Editing a minibinder against A-type ATP synthase subunit D

The target is A-type ATP synthase subunit D from Archaeoglobi.

Target sequence: MAEIKPTRMELIKLKRRIKMATRGHALLKMKRDGLIMEFREILEEAKDVIGGMVDKFNKANERITLAKAVDGVLAVRSVAISCQCEPEFTIKKKNIMGVVVPVVKREKIRRKVSEREYGVIATTARIDEAVAAYEELVDAILEVAEIETTVKRLIDEIERTKRRVNALEYRVIPTMKEAAKYITFKLEEQDRENIIRLKKIKSKMAEKEAAKKAQEEAAAAAAA

Starting minibinder sequence: MSEEERKEESERRMRELVGSIKEALARFLDRAANGGSSEESNRELGRMPSQFVPELIQLAANN

Here is the predicted structure of the unmutated complex.
């Protein structure tokens, strides 16, 4: 208010700002609603991904328990010590309505027994299956980490967008509208004052013209 | 300590390790999504999940 003078030009500028802010408010509400829709879809996917991880956890425990019971704890420990790194993953990014999230892609999908990190000398089919089950578990844990990271980033952006919508709706736009009402009121006061002033000038000019006319008539009558 | 208590402790420790791995992967993915890094760095970091297989097998073998 103290920064805005009550002129016609400043009122026009303020009305433009209100229009732009109103459009921005509508766009942010659409973004908020779109983000919430994406969030709900991802939550449903997250239930499936977490359930898959739990299933793979249980399968891995079952397989290692069998391997320990049949092949012995020392044989299983020997595999754990000699186990080597698994195939490579590539991490990429995707954009969900302006939110950048990680996407994990597996580059190698084929493994042979001879390519396993622990070798073939001290293994059985049970130990091989237990190792494969733990490899699947780690892949599932990575999927959970991926989707949890996506969920966290979406929540942050939803909350940020909500705050921006609320600021426009309850503070920024109402403040500008009140300023426009004040300027409009002041300009209408000035217009009324100017009309009154012009009527006074017009009345004084009519008085002067009538006086001049009476003087001219008197002068003409005297000449006569 | 009873047999049932030892089994419960073993399952708790395994769940804790899985949770720690998940959190480490989540922090790594968050960093990767924020940063532009070289293809070599991304490939190195992409191998990180496979490094946890020996840790999981080791803990399971010791339970």
């Amino acid at each position: 208010m103290a920064e805005i003078k009550p002129t016609r030009m400043e009122l026009i500028k303020l009305k433009r700002r209100i229009k732009m802010a109103t459009r921005g408010h509508a766009l942010l509400k659409m973004k908020r609603d779109g983000l919430i829709m994406e969030f709900r879809e991802i939550l449903e996917e997250a239930k499936d991904v977490i359930g898959g991880m739990v299933d793979k956890f249980n399968k891995a425990n079952e397989r290692i328990t069998l391997a320990k019971a049949v092949d012995g704890v020392l044989a299983v420990r020997s595999v754990a010590i000699s186990c080597q790194c698994e195939p490579e993953f590539t991490i990429k990014k995707k954009n969900i309505m302006g939110v950048v999230v990680p996407v994990v892609k597996r580059e190698k999908i084929r493994r042979k027994v001879s390519e396993r990190e622990y070798g073939v000398i001290a293994t059985t089919a049970r130990i091989d299956e237990a190792v494969a089950a733990y490899e699947e578990l780690v892949d599932a844990i990575l999927e959970v980490a991926e989707i949890e990271t996506t969920v966290k980033r979406l929540i942050d952006e939803i909350e940020r967008t909500k705050r921006r919508v609320n600021a426009l709706e309850y503070r920024v736009i109402p403040t500008m509208k009140e300023a426009a009402k004040y300027i409009t009121f002041k300009l209408e006061e000035q217009d009324r004052e100017n009309i009154i002033r012009l009527k006074k000038i017009k009345s004084k000019m009519a008085e002067k013209e009538a006086a001049k006319k009476a003087q001219e008539e008197a002068a003409a009558a005297a000449a006569a | 300590m009873s047999e049932e208590e030892r089994k419960e402790e073993s399952e708790r420790r395994m769940r804790e390790l899985v949770g720690s791995i998940k959190e480490a992967l989540a922090r790594f993915l968050d960093r990767a999504a924020n940063g532009g890094s070289s293809e070599e760095s991304n490939r190195e970091l992409g191998r990180m999940p496979s490094q946890f297989v020996p840790e999981l097998i080791q803990l399971a073998a010791n339970n």

Every structure and every change in binding described here is computed, and none is measured.

We begin with Met14Tyr in the binder, and predicted binding is weaker than for the starting design, our baseline. Met14 rests against the target's Phe57, but with tyrosine there the binder cannot be placed reliably. A rigid ring may fit this spot less well than a flexible chain. We keep methionine.

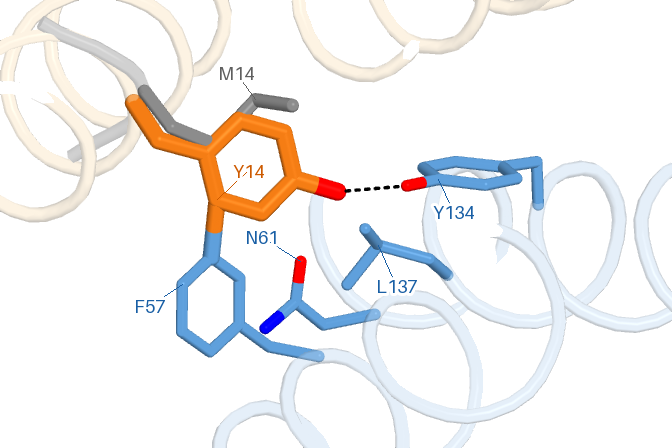
Met14Tyr, with the old side chain in gray, the new one in orange, and target residues Phe57, Asn61, Tyr134 and Leu137 in blue. Throughout, dashed lines are the polar contacts of just the one model drawn; a bond that most other predictions lack is treated as absent in the text.

The next candidate, Asp30Arg, scores below the baseline. The binder's Asp30 makes a salt bridge and a backbone hydrogen bond with the target's Arg153, and the edited binder has no dependable pose. The likely trouble is that one positive charge now faces another, so Asp30 stays.

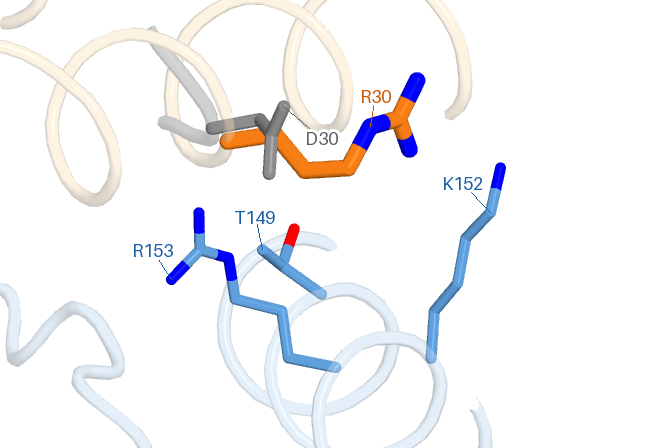
Asp30Arg beside target residues Thr149, Lys152 and Arg153.

Now take Lys22Arg together with Ile57Met: computed binding goes up sharply. On the binder's first helix, arginine preserves lysine's salt bridge to the target's Glu148 and its packing against Ile141, Val144 and Ala145. On the second helix, methionine holds the target's Ala80, Val131 and Tyr134 and also reaches Ile64, as a longer, more pliable chain can. Elsewhere, binder Ile21 meets target Ile141, binder Gln58 meets target Ile81, and binder Asn42 hydrogen bonds to the backbone of target Ile91. We cannot divide the credit, and both edits enter the baseline.

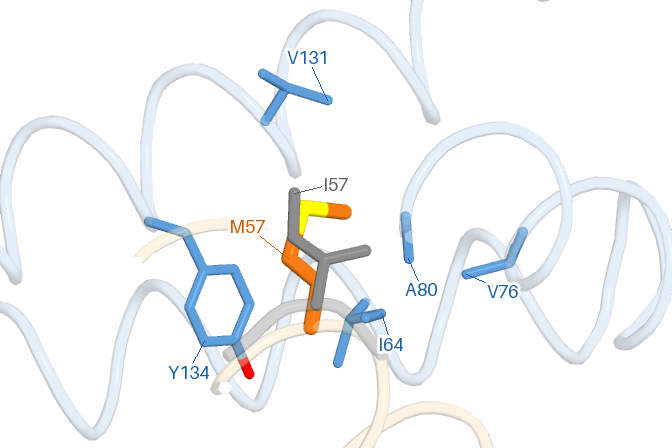
Ile57Met among target residues Ile64, Val76, Ala80, Val131 and Tyr134.

With Ser50Tyr, predicted affinity falls a long way. Ser50, on the binder's second helix, hydrogen bonds to the backbone of the target's Cys85. Tyrosine trades that bond for packing against target Cys85, Pro87 and Phe89, while binder Pro49 and Phe52 lose touch with target Val138. The ring probably props the helix away from the surface. Serine remains.

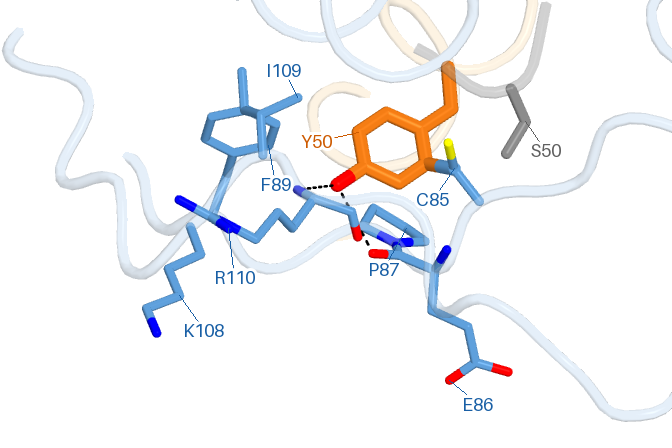
Ser50Tyr near target residues Cys85, Glu86, Pro87 and Phe89.

Arg22Tyr paired with Phe52Val comes out far behind in the prediction. In the baseline, binder Arg22 pairs with target Glu148, and binder Phe52 leans on target Val138. The candidate yields no trustworthy pose. Losing the charge, shrinking the nonpolar side chain, or both could be responsible, and we keep neither edit.

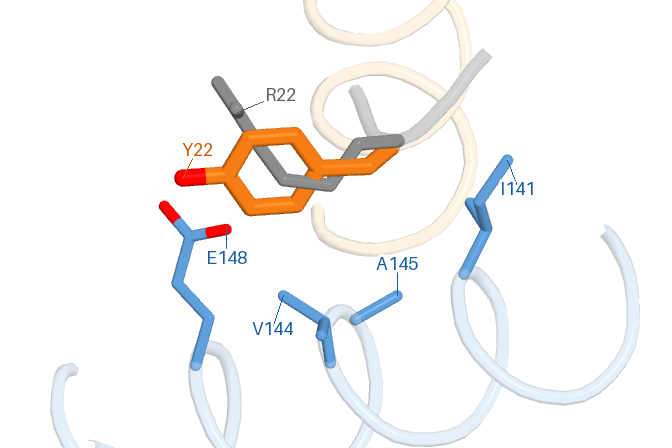
Arg22Tyr with target residues Ile141, Val144, Ala145 and Glu148.

Next is Val53Asp, for which predicted binding is much weaker. The binder's Val53 nestles against the target's Tyr134, Glu135 and Val138, whereas the aspartate version finds no convincing placement. Presumably it is costly to bury a negative charge against nonpolar side chains, especially next to a glutamate. Valine stays.

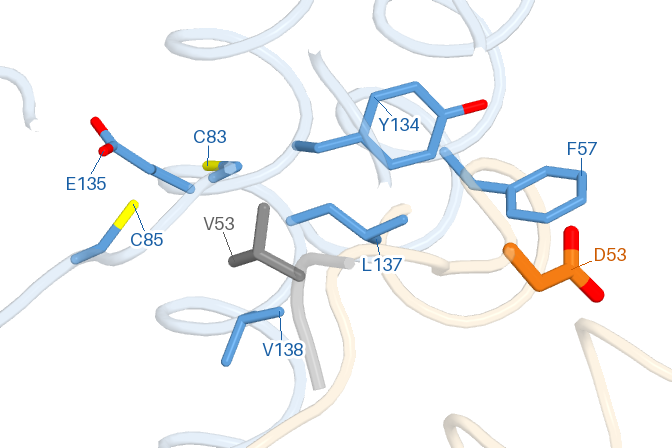
Val53Asp laid onto the earlier design's pose, with target residues including Tyr134, Glu135 and Val138.

Combine Ala26Val with Gln58Leu, and the candidate scores above the baseline. The binder's Ala26 only grazes the target, while valine sits firmly against target Ala145 and Glu148. Leucine touches the target's Ala80 and Ile81 just as glutamine does, but better matches their nonpolar character. Either edit could supply the gain, which comes even though binder Arg22 loses contact with target Ile141. Both are carried forward.

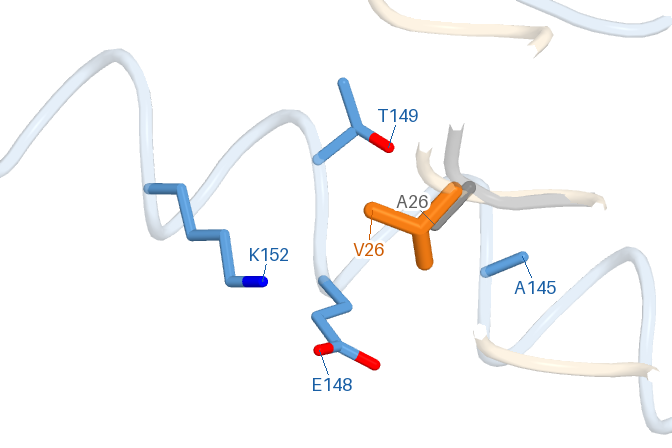
Ala26Val facing target residues Ala145, Glu148, Thr149 and Lys152.

Ala33Gln with Asn34Asp leaves computed binding about where it was. At the end of the binder's first helix, Ala33 touches target Pro102 and Asn34 hydrogen bonds to target Arg153. Neither replacement holds a steady contact, and the pose shifts. Binder Val18, Ile21 and Arg22 each lose some packing, while binder Lys7 reaches target Phe57 and binder Glu3 forms a salt bridge with target Lys68, although the binder's positive Arg6 also comes near that lysine. Gains and losses may cancel, and the baseline stands.

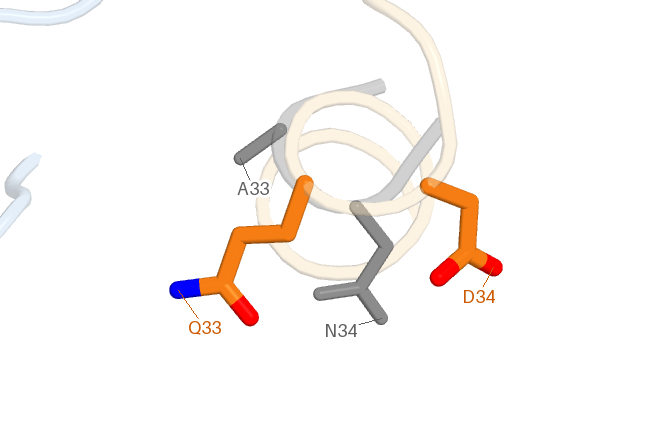
Ala33Gln and Asn34Asp, with the old binder laid onto the new pose and no target residue close enough to draw.

When Leu45Val comes with Ala60Trp, computed binding goes down steeply. The binder's Leu45 covers the target's Phe89, Ile91 and Val104, and the binder's Ala60 tucks against target Ile64 with a backbone hydrogen bond to Lys68. No reliable pose emerges after the edits. Valine may be too short for the first site, or tryptophan too large for the second. Both are dropped.

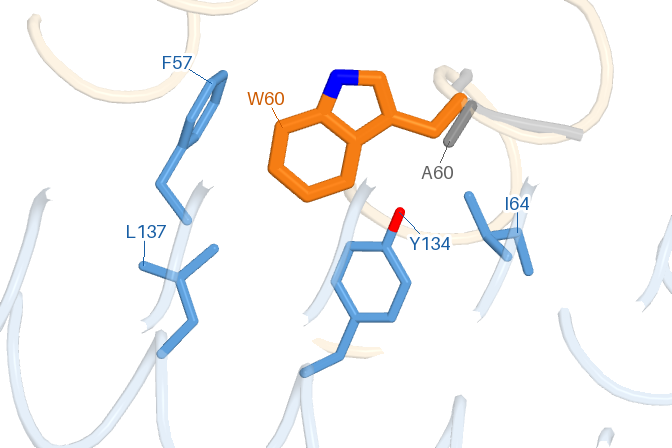
Ala60Trp beside target residues Phe57, Ile64, Tyr134 and Leu137.

The candidate carrying Ala33Ile and Met57Ile scores about level with the baseline. Binder Ile33 extends alanine's contact with target Pro102 to Lys93, Val100, Val101 and Arg153, and makes a backbone hydrogen bond to Lys93 as binder Gly35 loses its own. Going back to isoleucine at 57 gives up the target's Ile64. The edits may offset each other, or each may matter little. We keep the baseline.

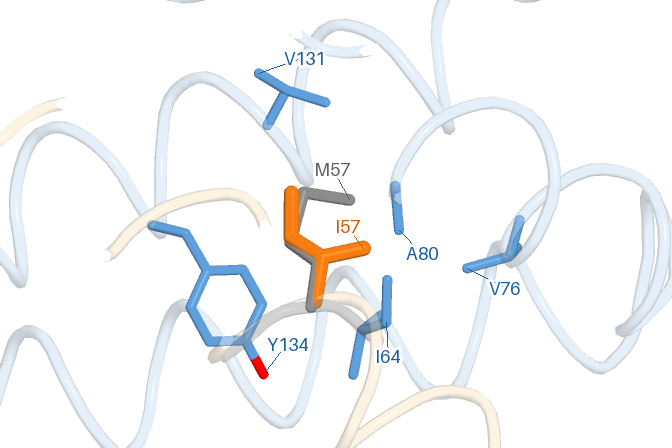
Met57Ile among target residues Ile64, Val76, Ala80, Val131 and Tyr134.

For Pro54Leu plus Leu56Trp, predicted binding is far weaker. Binder position 54 moves from the target's Cys83 to Ile81, and tryptophan adds target Phe57 to leucine's contact with Tyr134. Between the two edits, however, binder Val53 lets go of target Val138. The added bulk may disturb how the second helix sits, and neither edit is kept.

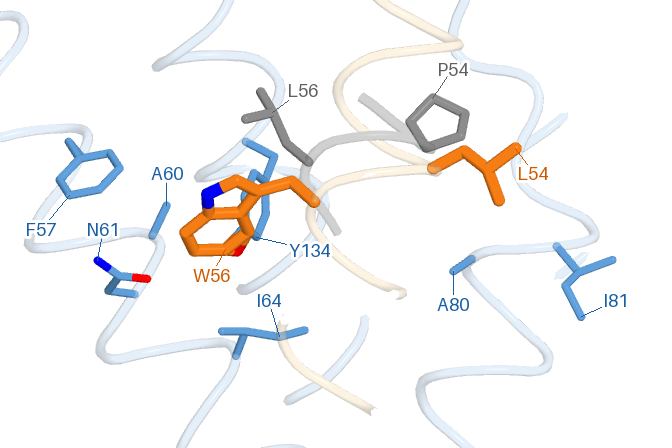
Pro54Leu and Leu56Trp with target residues including Phe57, Ile81 and Tyr134.

Val53Leu and Ala61Thr together come out behind in the prediction. Leucine retains the target's Tyr134 and Glu135 but exchanges Val138 for Cys83, and binder Phe52 loses Val138 as well. Threonine turns a glancing contact into packing against target Lys68, Val76 and Arg77, with a hydrogen bond to Arg77. Once again a setback coincides with lost packing at target Val138, which suggests that this contact outweighs additions at the helix end. The baseline is unchanged.

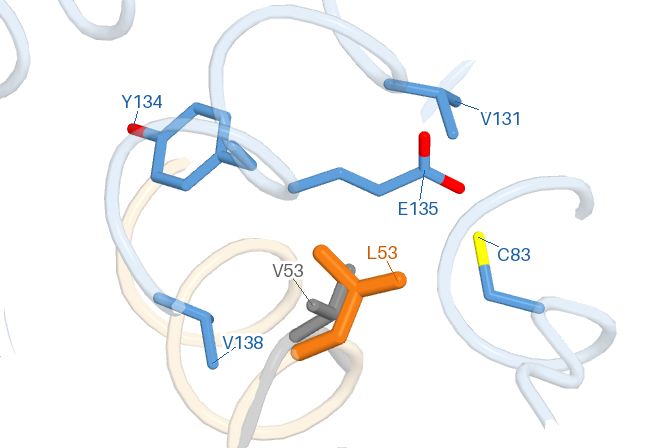
Val53Leu with target residues Cys83, Val131, Tyr134, Glu135 and Val138.

With Asp30Thr and Ala32Ser, predicted affinity holds roughly steady. Threonine gives up the salt bridge to the target's Arg153 and merely brushes it, while serine keeps alanine's contact with target Ile91. The salt bridge thus looks dispensable here, which supports repulsion as the explanation for Asp30Arg. Neither edit is adopted.

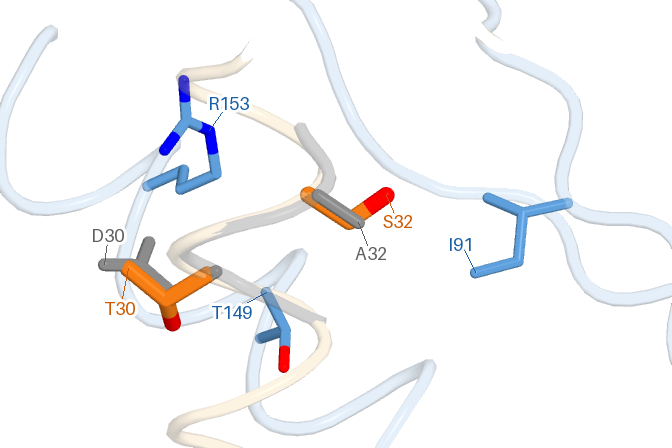
Asp30Thr and Ala32Ser near target residues Ile91, Thr149 and Arg153.

Ser37Pro, in the loop between the binder's helices, makes little difference to computed binding. Serine has no lasting target contact, whereas proline rests against the target's Lys93. The backbone hydrogen bond to that lysine passes from binder Gly35 to Ala33. The extra contact apparently adds little, and serine stays.

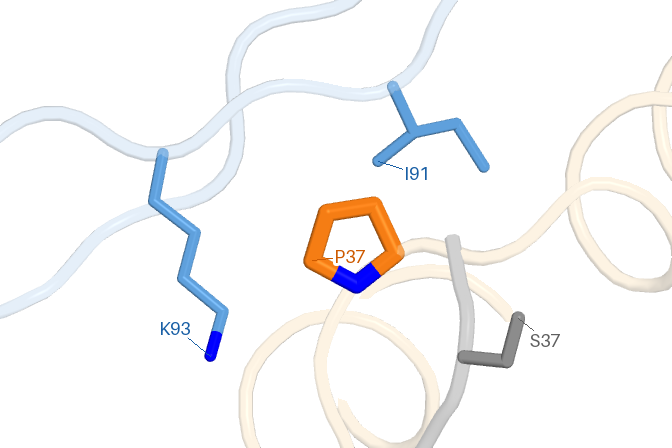
Ser37Pro, with the old binder laid onto the new pose, beside target residues Ile91 and Lys93.

Ala61Arg with Asn62Glu scores far below the baseline. Binder Ala61 lies lightly against a patch that includes the target's Lys68 and Arg77, and binder Asn62 hydrogen bonds to Arg77. The edited binder cannot be positioned with confidence. Arginine may be crowded or repelled there, though we cannot separate its effect from the glutamate's. We discard both.

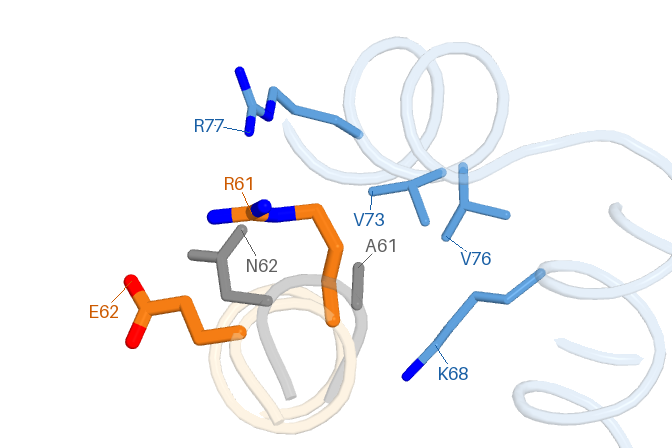
Ala61Arg and Asn62Glu with target residues Lys68, Val73, Val76 and Arg77.

Turn to Leu25Phe, and predicted affinity rises. Leucine, on the binder's first helix, contacts the target's Ile141 and Leu142. Phenylalanine keeps both and extends to Val138 and Ala145, so the ring seems to fill this nonpolar surface more completely. Binder Arg22 also gains packing against target Ile141 and Ala145, though binder Leu29 loses target Val104. This edit joins the baseline.

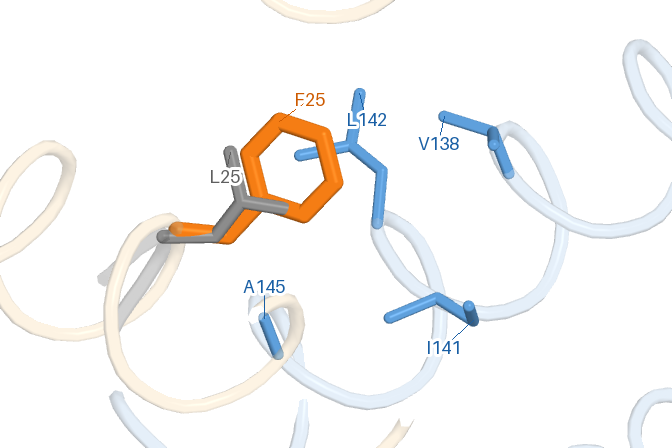
Leu25Phe against target residues Val138, Ile141, Leu142 and Ala145.

The best design overall carries Lys22Arg, Leu25Phe, Ala26Val, Ile57Met and Gln58Leu. Its predicted binding is much stronger than that of the starting design, and its interface is modelled with confidence.

Final sequence: MSEEERKEESERRMRELVGSIREAFVRFLDRAANGGSSEESNRELGRMPSQFVPELMLLAANN

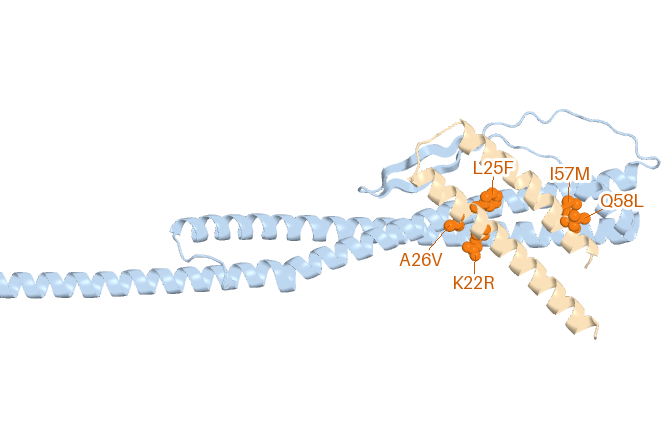
The whole final complex, with the target in pale blue, the binder in pale orange and the side chains that differ from the start as orange spheres.

So what does this target want? The predictions favor two helices that present closely fitted nonpolar side chains, especially to the target's stretch from Tyr134 to Ala145. On the binder's first helix, that means flexible methionine at 14, phenylalanine at 25, and a long positive side chain at 22 to meet target Glu148. On the second, it means a small hydrogen bonding residue at 50, with Phe52 and a compact Val53 against target Val138. The binder's Arg22, Val26, Met57 and Leu58 all belong to the favored design, but they arrive in pairs, so only Phe25 has a gain of its own.

The predictions disfavor tyrosine at binder positions 14 and 50, positive charge at 30 and negative charge at 53. Paired edits also advise caution about shrinking the binder's Leu45 or enlarging its positions 54, 56, 60 and 61. The end of the first helix and the adjoining loop tolerate several substitutions without reward. Extra bulk appears to help predicted binding where it fills available nonpolar space, and to hurt where it costs the packing on the target's Val138.